# Mutating a minibinder against a glutathione binding-like protein

The starting design was a 63-residue minibinder with three helices. Its target was a glutathione binding-like protein, possibly a single domain of it, from an unclassified Mesorhizobium.

Target sequence: MLDWVASQYPALGVEGPMGRTRVLEALTYVSTEIHRSFKPMWHQGSDAEKAKARATITTQLGLFSDELKTDYLFGDKPSVADFYLFVMLLWAARFQVAVPAPLEALRARIAARPAVRAAMVREGLV

Starting design: MSRYEEELRALFEYMREHGVEVSRTLVDVFEELFDDPDFRSDPARRRVFISIMRAMAEERANQ

Folding the sequences together gives this model.
């Protein structure tokens, strides 16, 4: 799955400066593969459907975690893809989805940024 | 114009004001998210998403 994305979009699996196209492709992938996997949590799915969804999301996050080689997805600075993934990580915490440690570290790095911290305070999330 | 369309237009304007490119792909992704019935019917969830994206734009301006 992530290997297929990397083979179609090699930059997603390669260190270095982020290209505009690579960021947008990652954004699309997170939306179609991770965001949509949360549906049973929002749709009041059965306990079995929710358990399967959590496992699926954890697996998808694990693939991102294995490819994370820098502080952010594509380098030393976050992109819109990192921030979209950050929202998914906030949902993972809300729905008690197991998140690999490298992505918990990513979440903490983004949460500590001044504008993000201010936004989270305003929304009552911290 | 629907409520969520106004919210997205305002967000995209905010992002542009802070130097964040708002490409067709980004618009398509965000529109699909906001058109999702569960997301569309949940103003608090939309508000959190918008707040985080505005923070991203603000961080971009500080770079």
């Amino acid at each position: 799955m992530l290997d297929w994305v990397a083979s179609q979009y090699p930059a997603l699996g390669v260190e270095g400066p982020m290209g505009r196209t690579r960021v947008l492709e990652a954004l699309t992938y997170v939306s179609t593969e991770i965001h949509r996997s949360f549906k049973p949590m929002w749709h009041q799915g059965s306990d079995a459907e929710k358990a399967k969804a959590r496992a699926t999301i954890t697996t998808q996050l694990g693939l991102f975690s294995d490819e994370l080689k820098t502080d952010y997805l594509f380098g030393d600075k976050p992109s819109v893809a990192d921030f979209y993934l950050f929202v998914m990580l906030l949902w993972a915490a809300r729905f008690q989805v197991a998140v690999p440690a490298p992505l918990e570290a990513l979440r903490a790095r983004i949460a500590a940024r001044p504008a993000v911290r201010a936004a989270m305070v305003r929304e009552g999330l911290v | 114009m629907s409520r969520y369309e106004e919210e997205l237009r305002a967000l995209f304007e905010y992002m542009r004001e802070h130097g964040v490119e708002v490409s067709r792909t980004l618009v398509d992704v965000f529109e699909e998210l906001f058109d999702d019935p569960d997301f569309r019917s949940d103003p608090a969830r939309r508000r959190v998403f918008i707040s985080i994206m505005r923070a991203m734009a603000e961080e971009r301006a500080n770079q």

The binder's third helix lay across a hydrophobic patch around the target's Phe83, Phe86 and Val87, with salt bridges to target Arg113 and Glu123. Its second helix met target Leu24 and Leu27, and the loop between these helices reached target His43 and Trp91.

All structures and outcomes here were computed, and none was confirmed by experiment. Each variant was built on the current lead, initially the starting design, and compared with it.

## Met53 to Ala

We begin in the binder's third helix, where Met53, resting on target Phe83, became Ala. The binder bearing this mutation was predicted to stick far worse than the current lead. Alanine still touched Phe83, but binder Ile52 lost target Val87. The short side chain probably left the hydrophobic patch underfilled.

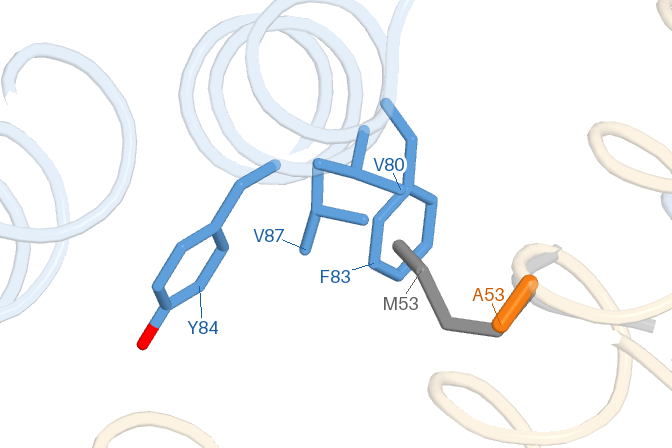
Met53 to Ala beside target Phe83 and Tyr84, with the old side chain gray, the new one orange and target residues blue. Throughout, dashed lines are the polar contacts of just the one model drawn; a bond that most other predictions lack is treated as absent in the text.

## Gln63 to Glu

The binder's terminal Gln63, which only grazed target Lys77 and Arg113, became Glu. Taking this on brought essentially no change in predicted binding. Glutamate lay against Lys77 and formed a salt bridge with Arg113, but an ion pair at an exposed chain end may be worth little.

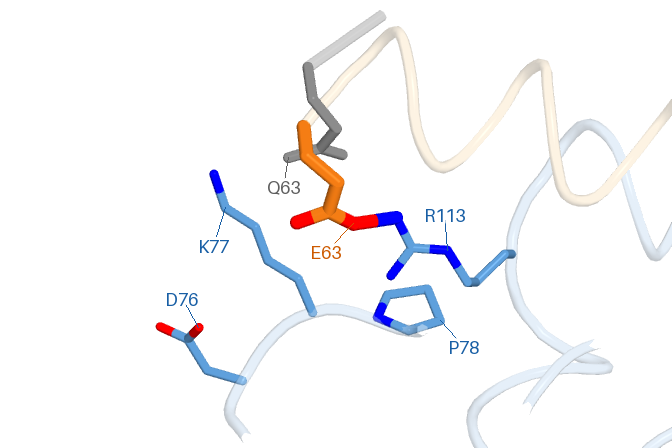
Gln63 to Glu near target Lys77 and Arg113.

## Glu21 to Trp and Arg47 to Tyr

Binder Glu21, in a loop, formed a salt bridge with target Arg20, as did Arg47, in the third helix, with target Glu123. They became Trp and Tyr. Basically, the pair pushed predicted binding far downward. No reliable placement emerged, so the contacts cannot tell us why, though neither aromatic could supply the missing charge.

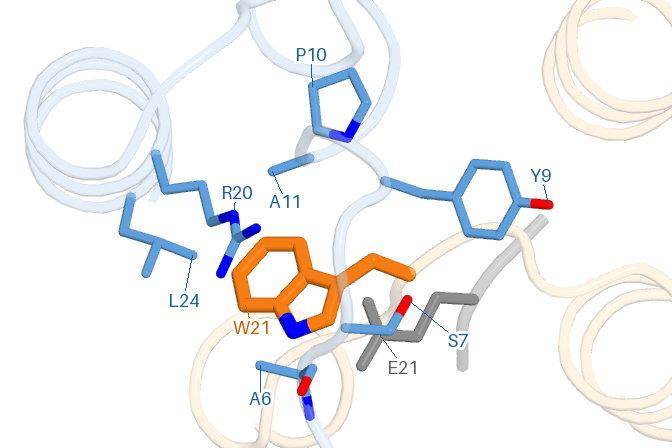
Glu21 to Trp near target Arg20 and Leu24.

## Phe30 to Ala

Phe30, in the binder's second helix, merely brushed target Leu27, Val80 and Tyr84. It became Ala. This variant was modelled as holding on far worse than the current lead. Alanine made no lasting target contact. Why should so light a touch matter? Perhaps the ring also braced the binder's own helices.

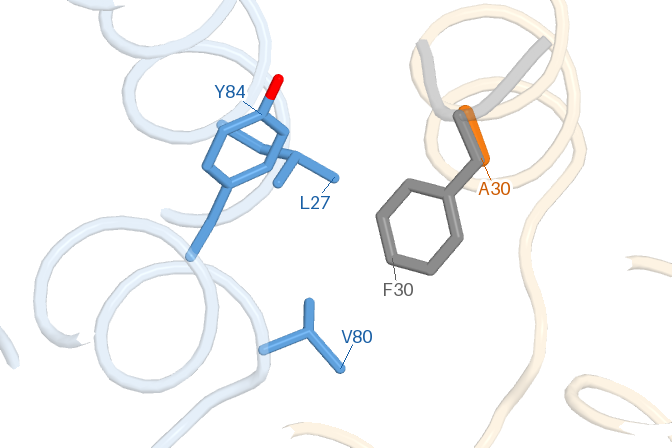
Phe30 to Ala near target Leu27, Val80 and Tyr84.

## Glu32 to Arg and Arg60 to Met

Binder Glu32, in the second helix, paired with target Arg36, while Arg60, in the third, had no consistent partner. They became Arg and Met. The result was a predicted improvement, and this variant became the current lead.

Arg32 gave up the salt bridge, but Met60 settled on target Ser79 and Phe83, and binder Gln63 hydrogen-bonded to the backbone of target Pro78. Extra hydrophobic coverage is a plausible reason, although neither mutation was tried alone.

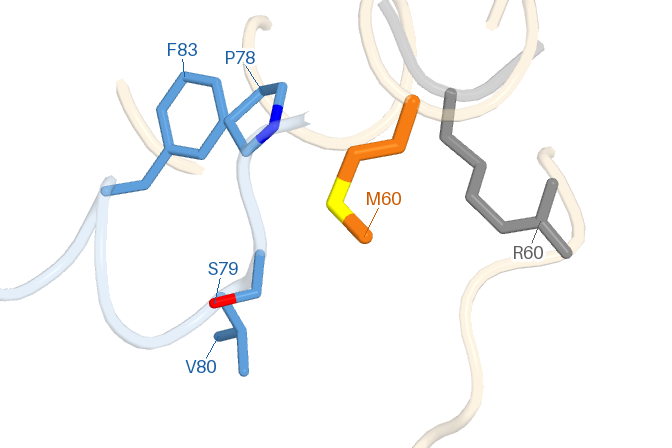
Arg60 to Met beside target Ser79, Val80 and Phe83.

## Phe30 to Val and Ala55 to Phe

Binder Phe30, now resting on target Tyr84, became Val, and Ala55, set against target Ala115 and Val116, became Phe. Together they drove predicted binding sharply down. The binder shifted, Val30 found no stable partner, and Phe55 kept only Ala115. Crowding at position 55 may have contributed, but losing Phe30 had already been costly by itself.

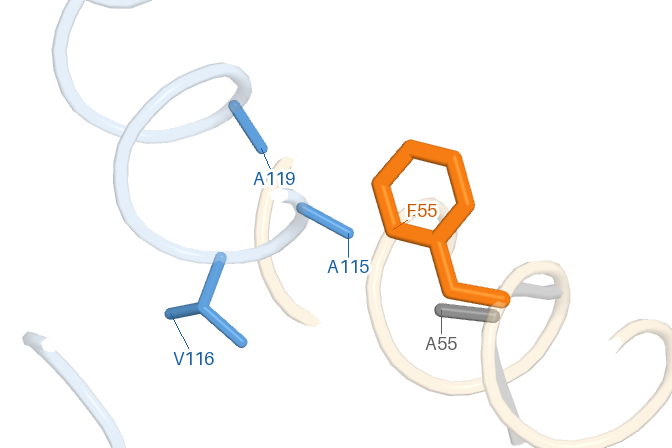
Ala55 to Phe near target Ala115 and Val116, with the old binder laid onto the new pose.

## Thr25 to Tyr and Glu59 to Gln

Thr25, in the binder's second helix, touched target Leu24. Glu59, in the third, held target Arg113 by a salt bridge and the Ala115 backbone by a hydrogen bond. They became Tyr and Gln. This binder was expected to stick far worse than the current lead.

Tyr25 added a hydrogen bond to target Thr28, while Gln59 stayed in place but lost both polar links. The missing charge is a likely, though unisolated, cause.

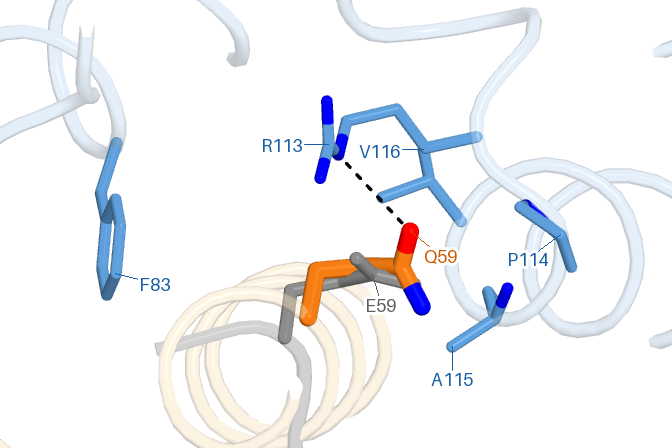
Glu59 to Gln beside target Arg113 and Ala115.

## Met56 to Glu and Glu59 to Asp

Binder Met56, lying on target Val80 and Phe83, became Glu, and Glu59, the partner of target Arg113 and Ala115, became Asp. The result was a large predicted loss of binding. Both acids paired with Arg113, but the hydrogen bond to Ala115 vanished. Aspartate was probably too short, and a charge against Phe83 may have added a penalty.

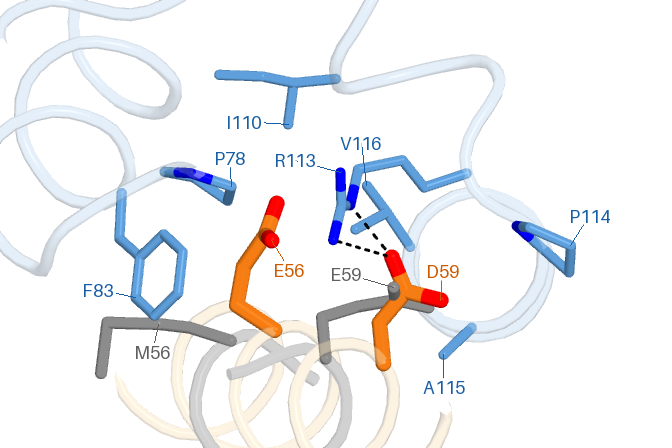
Met56 to Glu and Glu59 to Asp near target Phe83, Arg113 and Ala115.

## Leu33 to Ala

Leu33, in the binder's second helix, leaned on target His35 and Tyr84. It became Ala. This pushed predicted binding upward, and the mutation joined the current lead. Alanine scarcely reached either residue, and no new contact explained the gain. Leucine may simply have been too bulky here.

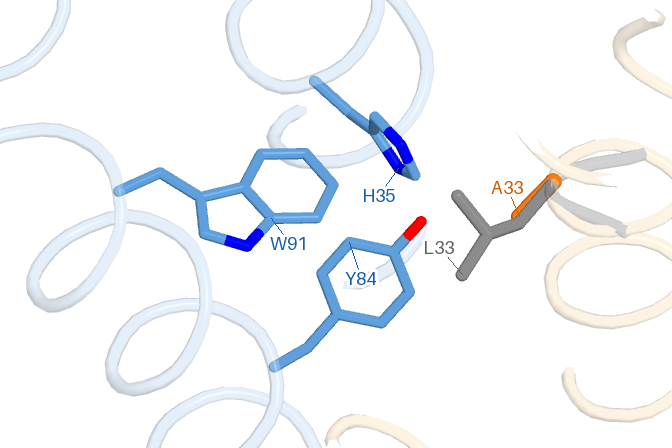
Leu33 to Ala near target His35, Tyr84 and Trp91.

## Met53 to Phe

Binder Met53, still on target Phe83, became Phe. The variant was predicted to stick about as well as the current lead, which stayed unchanged. The ring also reached target Val80 and Tyr84, while binder Phe49 lost target Val87. Recalling the alanine, we can infer that this position needed hydrophobic bulk, with some freedom of shape.

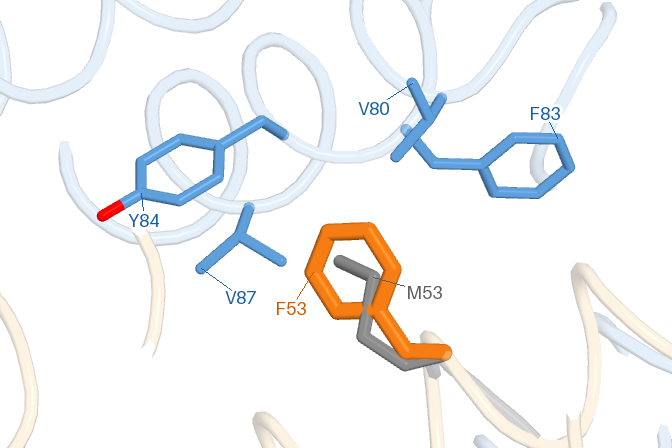
Met53 to Phe among target Val80, Phe83, Tyr84 and Val87.

## Phe30 to Ile and Glu59 to Phe

Binder Phe30, on target Tyr84, became Ile, and Glu59, bonded to target Arg113 and Ala115, became Phe. The computed result was a heavy loss of binding. Ile30 lost touch with the target. Phe59 met target Tyr72, Pro78, Arg113 and Val116, but could make neither polar bond. Either mutation could have been responsible.

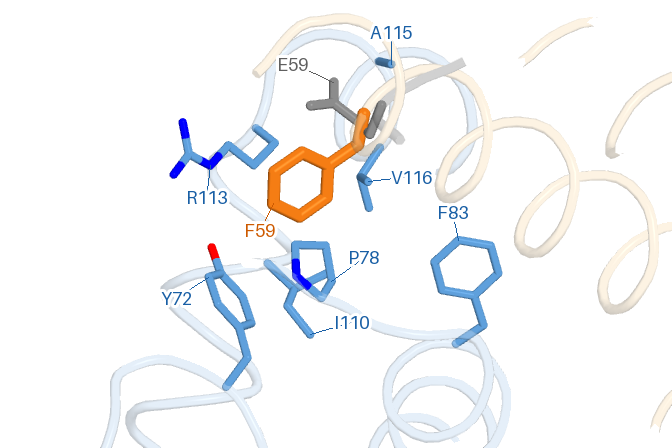
Glu59 to Phe among target Tyr72, Pro78, Arg113 and Val116.

## Thr25 to Ala and Arg45 to Met

Binder Thr25, touching target Leu24, became Ala, and Arg45, lying against target Trp42 and Trp91 from the third helix, became Met. The pair pushed predicted binding downward. Both positions kept their partners, although binder Val29 lost target Tyr84. Methionine cannot offer arginine's cation-pi attraction to tryptophan, which is one possible explanation.

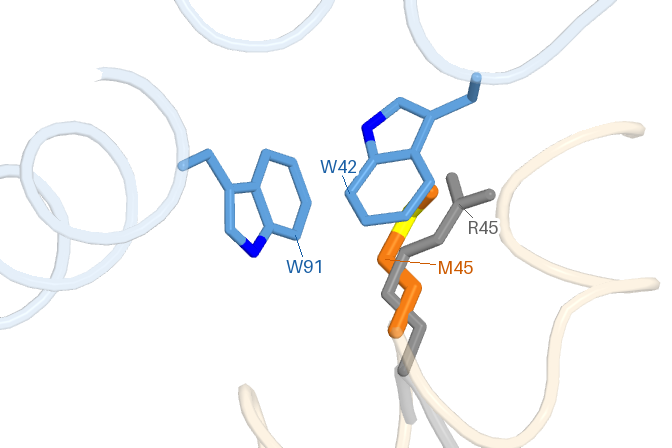
Arg45 to Met beside target Trp42 and Trp91.

## Ile52 to Ala and Glu59 to Gln

Binder Ile52, seated on target Phe86 and Val87, became Ala, and Glu59, linked to target Arg113 and Ala115, became Gln. This binder was predicted to hold far worse than the current lead. It could not be placed with confidence, leaving no contacts to interpret. Removing a hydrophobic anchor and a charged one together was plausibly too much.

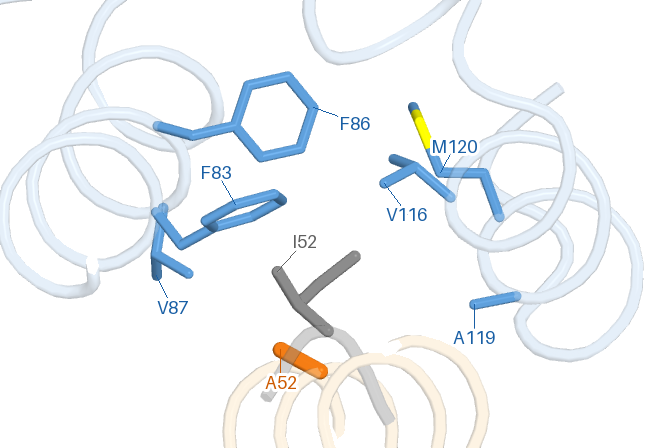
Ile52 to Ala near target Phe86 and Val87, with the variant laid onto the earlier design's pose.

## Phe30 to Gly and Met56 to Leu

Binder Phe30, against target Tyr84, became Gly, and Met56, against target Val80 and Phe83, became Leu. A large loss of predicted binding followed. Gly30 made no firm contact, while Leu56 kept Phe83 and traded Val80 for target Val116. Losing the ring could account for this alone, so we learn little about leucine.

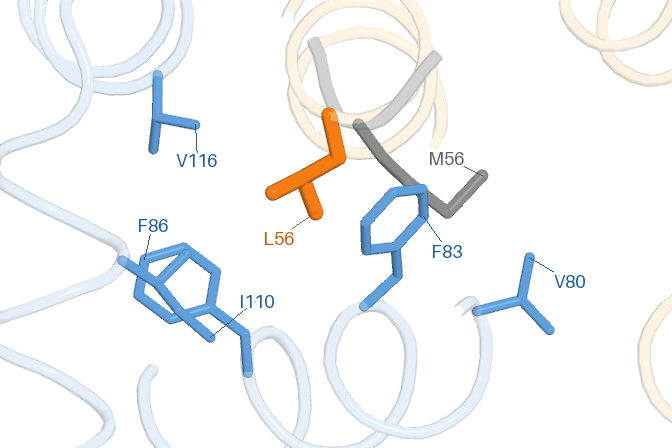
Met56 to Leu near target Val80, Phe83 and Val116.

## Asp38 to Thr and Met56 to Gly

The binder's loop residue Asp38 formed a salt bridge with target Lys39 and a hydrogen bond with target His43. It became Thr, while Met56, on target Val80 and Phe83, became Gly. Together they raised predicted binding, and both entered the current lead.

Thr38 hydrogen-bonded to target His35 and nestled against target Lys39, Trp42 and Trp91, while binder Pro37 took over His43. Gly56 hardly met Phe83, but binder Met60 now reached Val80. A better-seated loop may explain the gain, with Met60 compensating for the lost side chain, but the credit cannot be divided.

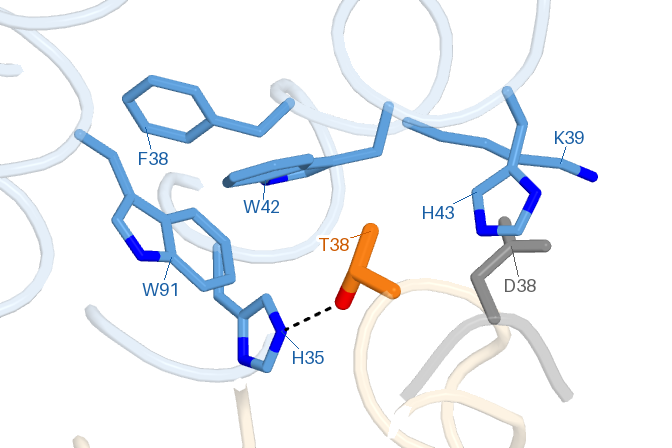
Asp38 to Thr among target His35, Lys39, Trp42, His43 and Trp91.

## Glu21 to Asp and Phe39 to Met

In the binder's loops, Glu21, paired with target Arg20, became Asp, and Phe39, on target His35 and Trp91, became Met. The variant was expected to stick about as well as the current lead and was not kept. Asp21 preserved the salt bridge and Met39 both contacts, suggesting that similar chemistry sufficed.

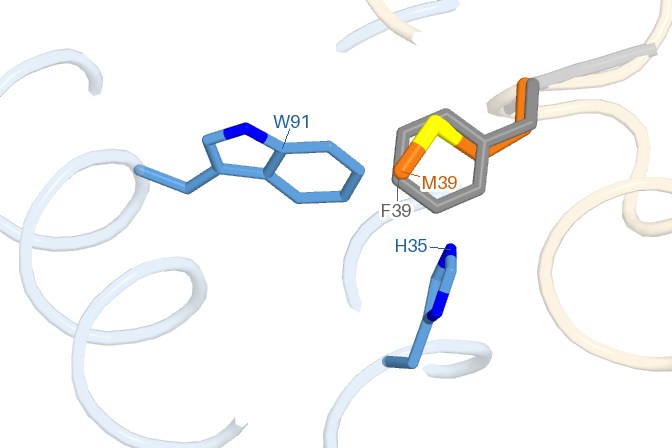
Phe39 to Met beside target His35 and Trp91.

## Met15 to Arg and Phe30 to Met

Met15, in the binder's first helix, just skimmed target Val80, and Phe30 rested on target Tyr84. They became Arg and Met. The result was a steep predicted loss of binding. The binder moved, Arg15 met target Pro10, and Met30 had no regular partner. Methionine may have been a poor substitute for the ring, though the new charge could also have disturbed the binder's packing.

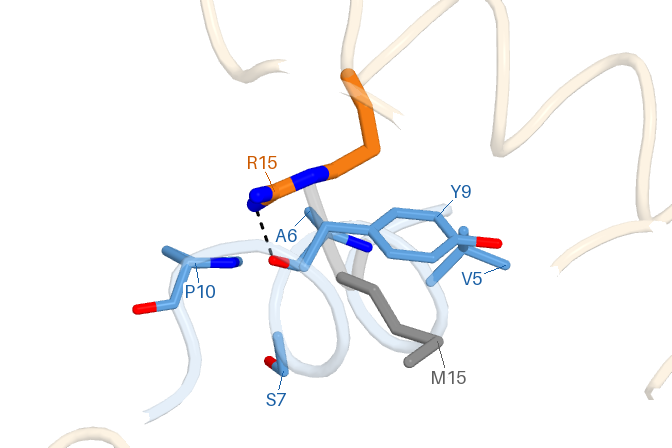
Met15 to Arg near target Pro10, with the old binder laid onto the new pose.

## Glu6 to Arg

Glu6, in the binder's first helix, had no persistent target contact. It became Arg. Basically, this moved predicted binding nowhere, and the current lead stood. Arginine found no partner either, so the position was probably too remote for its charge to matter.

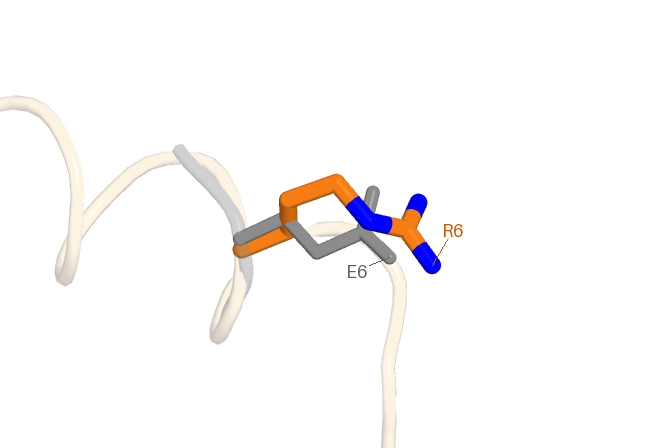
Glu6 to Arg, with no target residue close enough to be drawn.

## Ser23 to Asn and Phe39 to Met

Binder Ser23, a loop residue at the fringe of target Leu24, became Asn, and Phe39, on target His35 and Trp91, became Met. This binder was modelled as sticking about as well as the current lead, which it did not replace. Asn23 leaned on Leu24 and Met39 kept both partners, while binder Leu26 lost target Leu27. Small gains and losses may have cancelled.

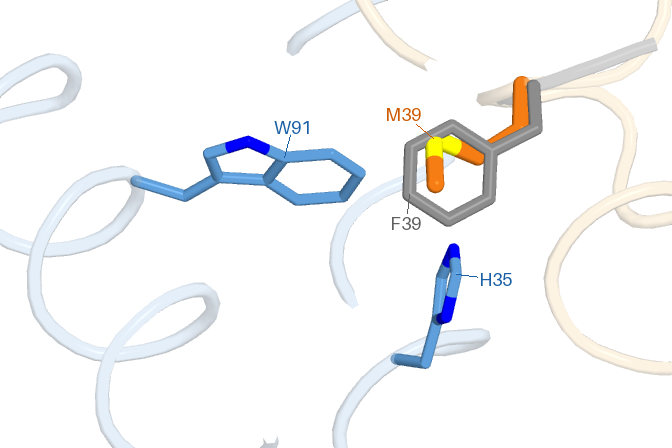
Phe39 to Met near target His35 and Trp91.

## What this target asked of a binder

The best design carried Glu32 to Arg, Leu33 to Ala, Asp38 to Thr, Met56 to Gly and Arg60 to Met. It was predicted to bind far better than the start, with a confidently modelled interface.

Final design: MSRYEEELRALFEYMREHGVEVSRTLVDVFERAFDDPTFRSDPARRRVFISIMRAGAEEMANQ

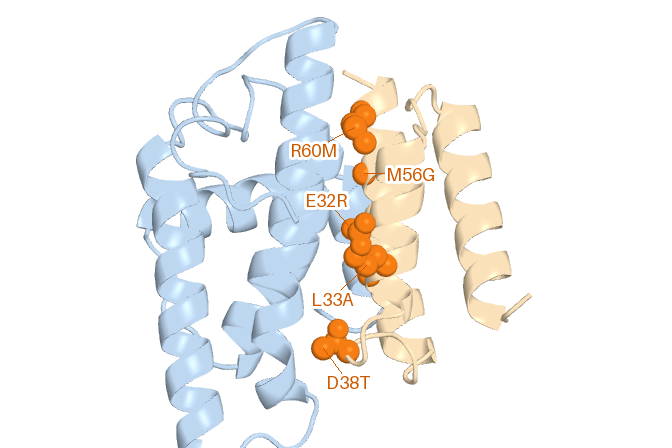
The final complex, with the target pale blue, the binder pale orange and side chains that differ from the start as orange spheres.

The predictions favored hydrophobic cover for the target's Phe83 patch, supplied by binder Phe49, Ile52, Met60 and a large residue, Met or Phe, at 53. They favored Phe at binder position 30, where every replacement accompanied a large loss, and Glu at 59, able to reach both target Arg113 and the Ala115 backbone, although that position was never changed alone.

Near the target's His35 and tryptophans, the favored binder had Ala at 33, Thr at 38, Phe or Met at 39, and Arg at 45. At the edges, it kept an acid at 21 for target Arg20 and Arg47 for target Glu123.

The predictions argued against shrinking binder positions 30 and 53. More tentatively, since these mutations came in pairs, they disfavored shrinking 52, adding bulk at 55, placing a charge at 56, or trading the salt bridges at 21, 47 and 59 for aromatic rings.